A nanobody against an MmcQ-like protein

A tryptophan set in a helix is the most distinctive residue of this site on the target, an MmcQ-like protein from Bacteroidota. Strands add a second tryptophan, an isoleucine and a histidine, and a loop supplies a phenylalanine.

The target sequence is: MEAQTFISHCLSFEEVIEVPHFEKRSFQINKKIFATLDVKQNKATFKLSAIDQSVFYDFNPISIQRATGAWGKQGWTIFNLTELKDEMIIDALTLSYCNVAPKKLSEKYKNQI

The starting nanobody is: EVQLVESGGGLVQAGGSLRLSCAASGFTADYAVDYWYRQAPGKQRVVVASIDYDGNIEYSNSVKGRFTISRDNAKNTVYLQMNSLKPEDTAVYYCARIQLTPDAAEMHWGQGTQVTVSS

Predicted complex (target, then binder):
């Protein structure tokens, strides 16, 4: 997935804002981050449940990696956007938004996964 | 709860120097990403420097070579050393932090400090 396409998907979620950070982008709902993008490496980071993190990692442990340290232990997971199918990236992104967003907002997207 | 308190702003002549400080309270700095932003009158707030939890540093092209971000993890404090100041550097400067809490990665902002560079 191209970086600009990924950014557009992040901003399509209700009440999402971006905070500008040079080549590293972050996407927030209610001051809480649900996705980051490293534009140079074309890698995104999502907050997943422990179960979902393990499922995605086990599917492709080369292109999907746990973040280091305490971030990884809390479900933050790094996805190589260049090497993964767009549908998988959108599914993981949607799961991350639903993990962070208030229930009123996330309910609209749970039927899409 | 993370709180950010900025200091060191003020009036300085062009070519002068200032050092901004941002004291953080709450969680440790081990898993924080720290930023300095500035907002000139009538302009958008823009990032000028960052330091991530691994110590990787980035600067905007407009401040590269003149400004230095640093962090003292023992004091939970982030600094911006501003040298060779120009009138164009006049802005409100904000520190910001992405802090890893037990439940979330949270964005926090300081109140801002005015920097005014006279010609």
């Amino acid at each position: 997935m191209e970086a600009q396409t990924f950014i557009s998907h992040c901003l399509s979620f209700e009440e999402v804002i971006e905070v500008p950070h040079f080549e590293k982008r972050s996407f927030q709902i209610n001051k809480k981050i649900f996705a980051t993008l490293d534009v140079k490496q074309n890698k995104a980071t999502f907050k997943l449940s422990a179960i979902d993190q393990s499922v995605f990692y086990d599917f492709n442990p080369i292109s999907i990696q746990r973040a280091t340290g305490a971030w990884g232990k809390q479900g933050w997971t790094i996805f190589n956007l260049t090497e993964l199918k767009d549908e998988m990236i959108i599914d993981a992104l949607t799961l991350s938004y639903c993990n962070v967003a208030p229930k009123k907002l996330s309910e609209k997207y749970k039927n899409q996964i | 709860e993370v709180q950010l308190v900025e200091s060191g702003g003020g009036l300085v002549q062009a070519g002068g120097s200032l050092r901004l400080s941002c004291a953080a309270s709450g969680f440790t700095a081990d898993y924080a990403v720290d930023y300095w932003y500035r907002q000139a009158p009538g302009k958008q707030r823009v990032v000028v420097a960052s330091i991530d939890y691994d110590g990787n540093i980035e600067y905007s092209n407009s401040v590269k070579g003149r400004f230095t971000i640093s962090r003292d993890n023992a004091k939970n404090t982030v600094y911006l050393q501003m040298n060779s100041l120009k009138p164009e550097d006049t802005a409100v400067y904000y520190c910001a932090r992405i802090q890893l809490t037990p439940d979330a990665a949270e964005m926090h902002w300081g109140q801002g400090t005015q920097v005014t560079v006279s010609s």

Every structure and change in binding described here is a computational prediction, not an experimental observation. Residues are numbered sequentially along each chain, not by an antibody scheme. Each mutant is built on the running best, initially the starting nanobody, and compared with it.

S50L replaces a CDR2 serine that rests against the target's loop residue Phe22. The mutant underperforms in silico. No reliable bound structure emerges, but leucine may be too bulky beside the ring.

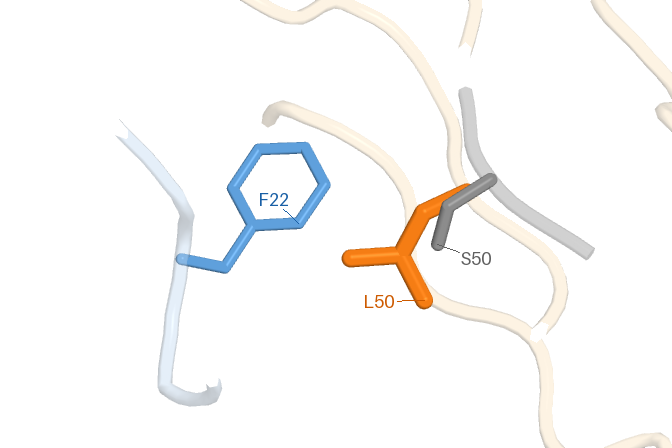
S50L beside target Phe22, with the old side chain in gray, the new one in orange and the target in blue. In every panel, a dashed line is a polar contact in that particular model; the text goes by what most predictions agree on, which may be fewer bonds.

L100I+D103F alters CDR3, where Leu100 lies against the target's helical Ala70, Trp71 and Gln74, and Asp103 grazes target Lys47 and Gln74. The pair is predicted to be strongly deleterious. The binding mode is uncertain, and the effect of reshaping the leucine cannot be separated from that of exchanging a charge for a ring.

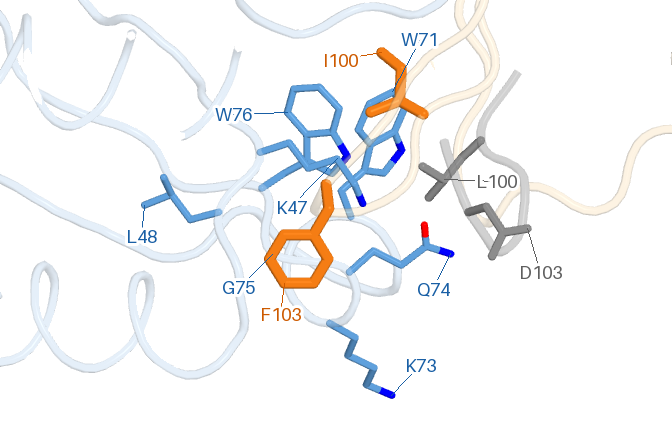
L100I+D103F laid onto the earlier design's pose, near target Lys47, Trp71, Gln74 and Trp76.

T101P changes a CDR3 threonine whose backbone hydrogen-bonds to target Gln74. It scores far below the running best and cannot be placed with confidence. Proline lacks an amide hydrogen and restricts the backbone, so it may distort the loop.

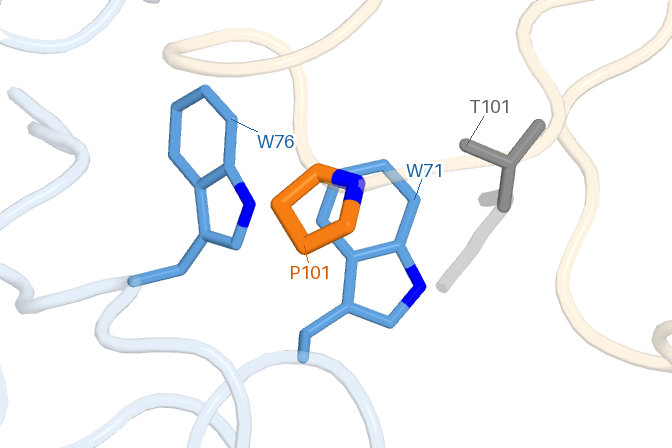
T101P laid onto the earlier design's pose, with target Trp71 and Trp76.

A105F+M107L changes two CDR3 residues that pair backbone to backbone with the target. Ala105 bonds to target Ile33 and nestles among Ile33, Trp71 and Trp76, while Met107 bonds to target Lys31 and lies against Val19 and Gln28. Predicted affinity decreases sharply, leaving no dependable model of the complex. Phenylalanine could overfill the alanine's space, although either mutation might be responsible.

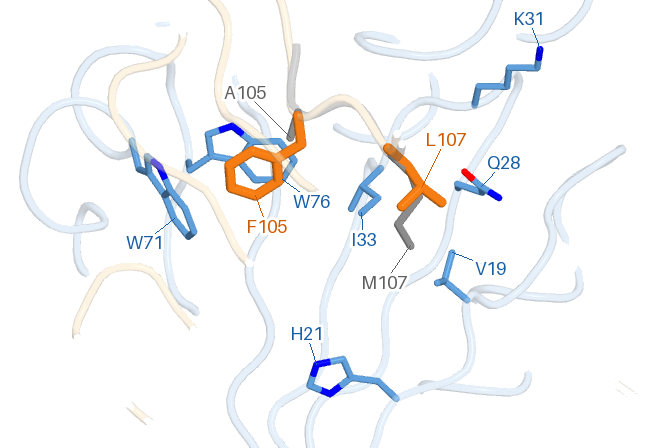
A105F+M107L among target Val19, Gln28, Lys31, Ile33, Trp71 and Trp76.

E58M+I98F replaces Glu58 of CDR2, which contacts target Phe22, and Ile98 of CDR3, which contacts target Ile33. The combination is computed to be highly unfavorable. With no trustworthy structure, the cause could be the lost charge, the added bulk or both.

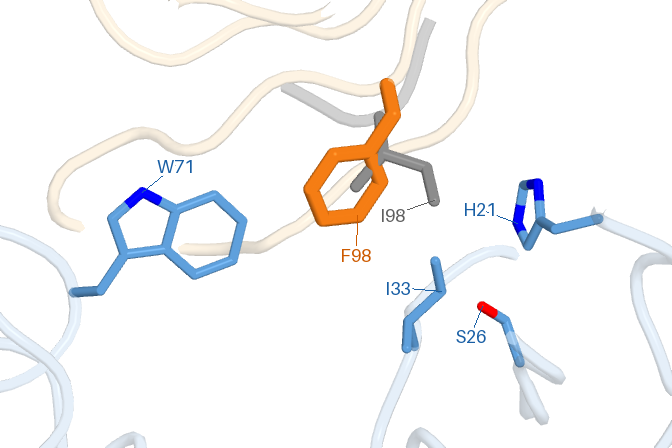
The I98F mutation with target His21, Ser26, Ile33 and Trp71.

A105T changes only the alanine lodged against target Ile33 and the two tryptophans. This mutant scores below the running best. Its contacts are unresolved, but a branched side chain plausibly fits poorly where a methyl group sat.

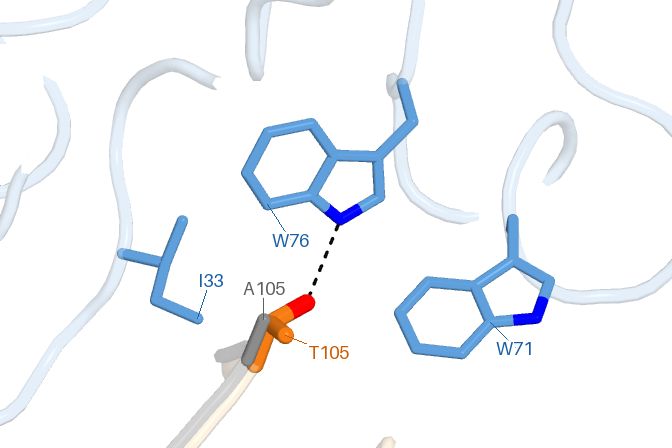
A105T with target Ile33, Trp71 and Trp76.

S50Y puts an aromatic ring in place of the serine next to target Phe22. Predicted affinity decreases. Aromatic rings can stack, but no convincing bound arrangement appears, and tyrosine, like leucine, may lack room.

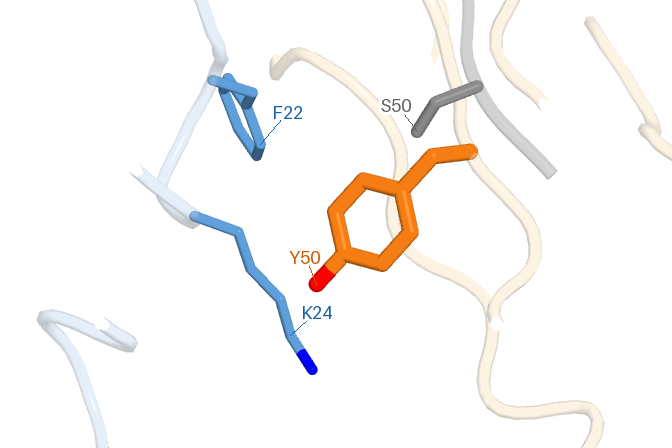
S50Y near target Phe22 and Lys24.

Y35L replaces the CDR1 tyrosine that leans on the target's strand residue His21. The mutation is predicted to be deleterious. The new geometry is uncertain, though leucine offers neither the flat ring nor the hydroxyl that probably suit a histidine partner.

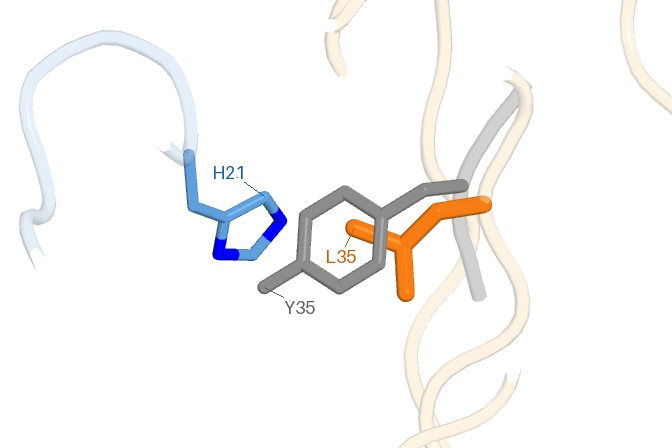
Y35L next to target His21.

L100S puts a small polar residue where leucine covers target Ala70, Trp71 and Gln74. It underperforms badly in silico and yields no reliable complex. Serine presumably leaves the nonpolar face of this helix uncovered.

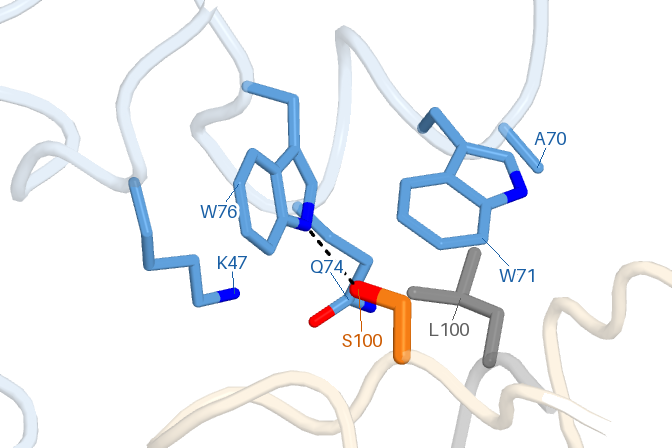
L100S with target Lys47, Ala70, Trp71, Gln74 and Trp76.

Y31V shrinks a CDR1 tyrosine that presses on target Ala70 and Trp71. The mutant outperforms the starting nanobody in silico and becomes the running best. Valine only brushes those residues, so extra contact here does not explain the gain. A smaller side chain may let the neighboring loops settle more comfortably against the target.

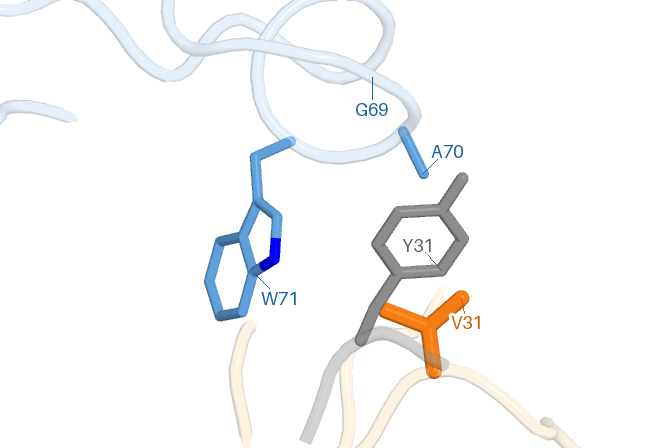
Y31V beside target Gly69, Ala70 and Trp71.

L100D, made with Y31V now in place, introduces a charge where leucine meets target Ala70, Trp71 and Gln74. It is computed to be very unfavorable, and its position on the target is unclear. Burying a carboxylate is costly, and together with serine this suggests a need for hydrophobic bulk.

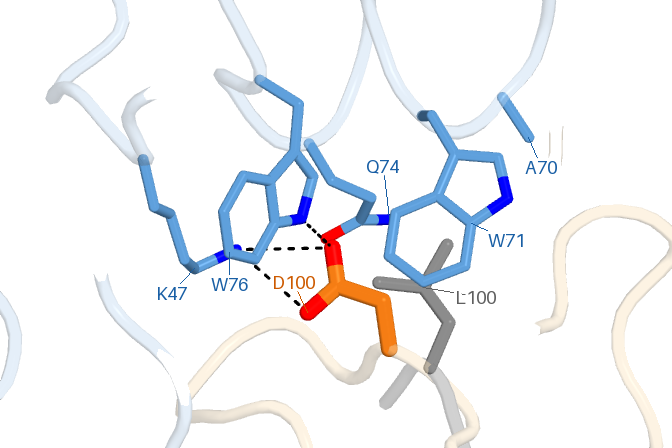
L100D with target Lys47, Ala70, Trp71, Gln74 and Trp76.

S50A removes the hydroxyl from a serine that now only skims target Phe22. The result scores below the running best. Alanine makes fuller contact with Phe22, while binder Met107 loses a contact it had acquired with target His21. Since smaller and larger replacements all fall short, crowding cannot be the whole explanation, and a compact polar group may matter.

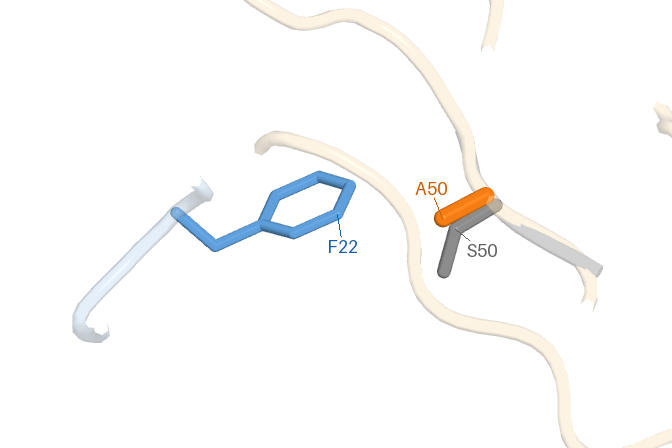
S50A beside target Phe22.

T101P returns on the Y31V background, where the threonine backbone still bonds to target Gln74. Predicted affinity again decreases steeply, with no credible bound structure. The repetition supports the idea that this loop accommodates proline poorly.

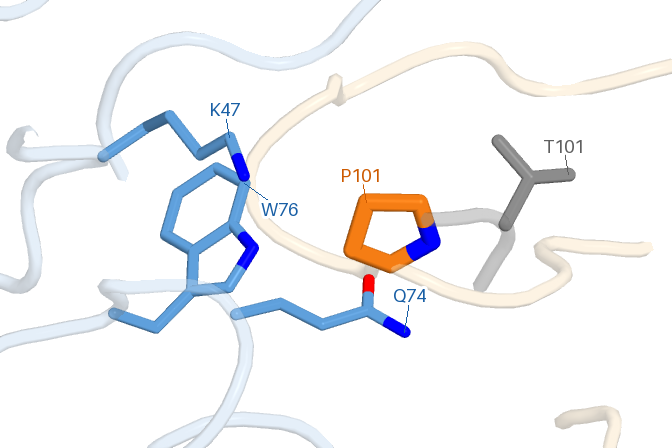
T101P laid onto the earlier design's pose, with target Lys47, Gln74 and Trp76.

T101L exchanges the same threonine, with its backbone bond to target Gln74, for leucine. The mutation is predicted to be beneficial and joins Y31V in the running best. Leu101 loses that bond and scarcely reaches Gln74, but the backbone of binder Pro102 now bonds to target Lys47, and binder Glu106 meets target Lys32. The benefit may come from a small adjustment of the loop. It also suggests that proline's penalty reflects backbone shape more than a missing bond.

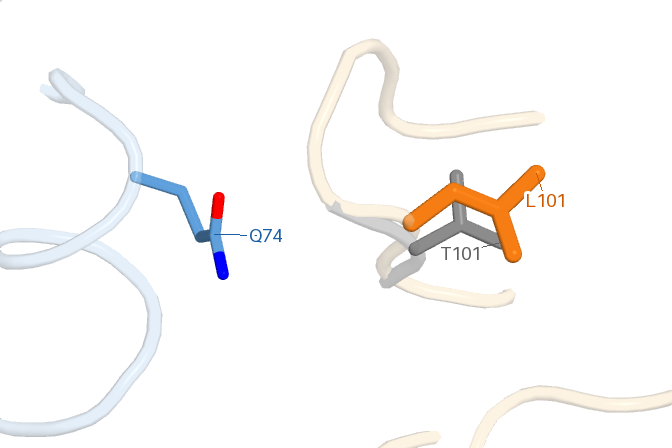
T101L next to target Gln74.

E58M, this time alone, replaces the glutamate lying against target Phe22. It scores far below the running best. Methionine still contacts the ring, so the contacts do not explain the drop, though the negative charge may complement a site containing several lysines. This mutation could account for the E58M+I98F result, leaving the effect of I98F unknown.

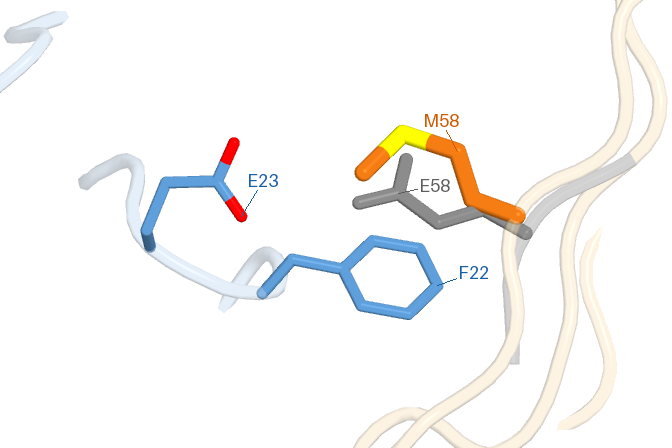
E58M with target Phe22 and Glu23.

M107L changes a methionine that now spans target Val19, His21 and Gln28 and pairs with the backbone of Lys31. The change is predicted to be strongly deleterious. Leucine keeps the backbone bond and the Val19 contact but loses His21 and Gln28, and binder Glu106 parts from target Lys32. Methionine's longer, unbranched chain probably reaches across these strands in a way leucine cannot.

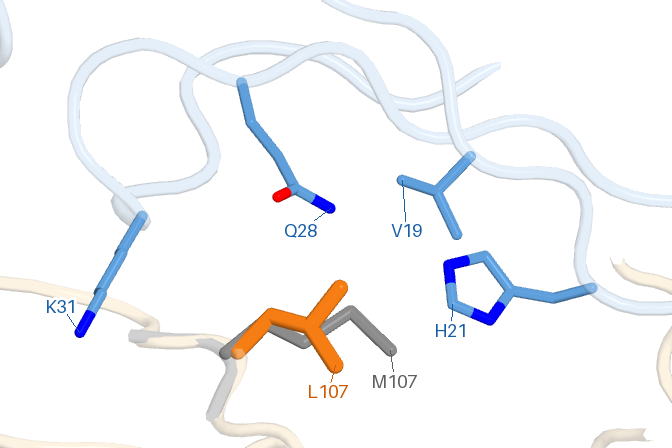
M107L among target Val19, His21, Gln28 and Lys31.

A105V enlarges the alanine that bonds to target Ile33 and sits against Ile33, Trp71 and Trp76. The mutant underperforms by a wide margin in silico. Valine retains all of these contacts, but the backbones of binder Leu101 and Pro102 now bond to target Gln74, and Pro102 releases target Lys47. Extra bulk may be shifting the loop, which would also fit the threonine result. Keeping the same partners evidently does not guarantee an equally good fit.

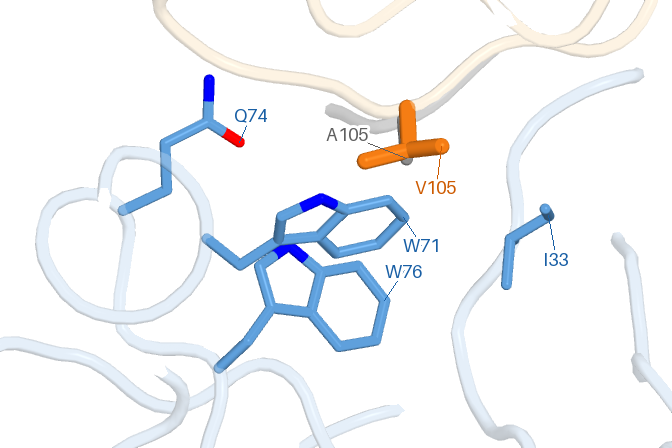
A105V with target Ile33, Trp71, Gln74 and Trp76.

V33I+Y53S changes the binder's Val33 in CDR1 and Tyr53 in CDR2, neither of which touches the target consistently. Predicted affinity increases, and both mutations enter the running best. The new residues also lack steady target contacts, but binder Val31 settles onto target Trp71, while the bond from binder Pro102 to target Lys47 disappears. An indirect effect on loop shape is plausible, and neither mutation can be credited alone.

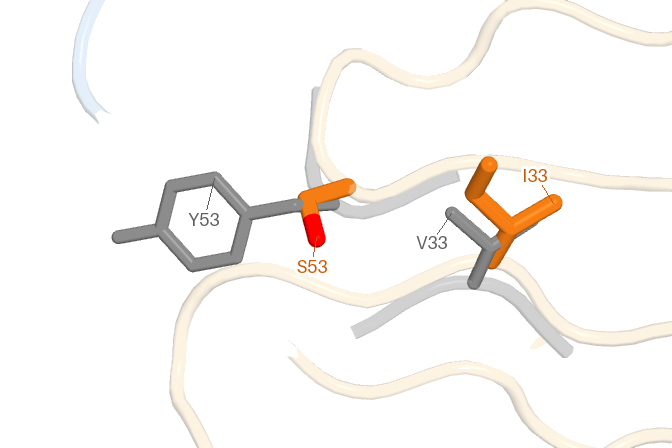
V33I+Y53S, with no target residue close enough to be drawn.

The overall best design is Y31V+V33I+Y53S+T101L. It scores far above the starting nanobody, and its interface is predicted with confidence.

Its sequence is: EVQLVESGGGLVQAGGSLRLSCAASGFTADVAIDYWYRQAPGKQRVVVASIDSDGNIEYSNSVKGRFTISRDNAKNTVYLQMNSLKPEDTAVYYCARIQLLPDAAEMHWGQGTQVTVSS

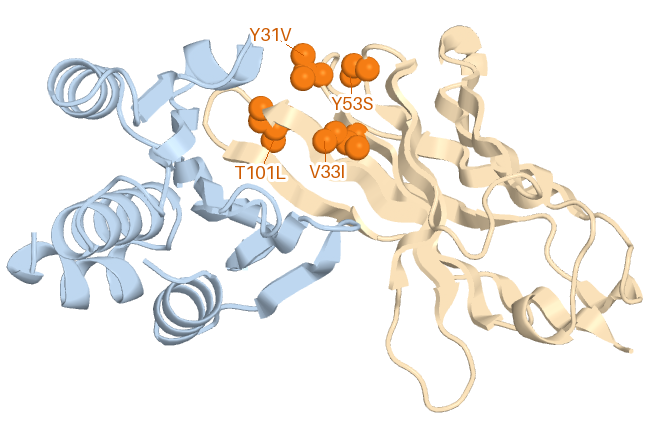
The final complex, with the target in pale blue, the binder in pale orange and the side chains that differ from the start as orange spheres.

The predictions favor a binder whose CDR3 fits closely against the target's helix and strands. They call for a hydrophobic leucine at position 100 against target Ala70, Trp71 and Gln74, a small alanine at 105 against Ile33, Trp71 and Trp76, and a long, flexible methionine at 107 across Val19, His21 and Gln28. The latter two also pair with the target's backbone. Binder Ile98 and Ala104 add contacts with target Ile33 and Lys32, though neither is varied alone.

Around target His21 and Phe22, the preferred binder residues are an aromatic Tyr35, a small polar Ser50 and an acidic Glu58, supported by the untested framework residues Tyr37 and Val47. The computed gains come from around this core: valine in place of tyrosine at 31, leucine at 101, and the paired changes at 33 and 53. The predictions argue against proline at 101, small polar or acidic residues at 100, enlarging Ala105, leucine at 35 or 107, methionine at 58, and trading Ser50 for a more hydrophobic side chain.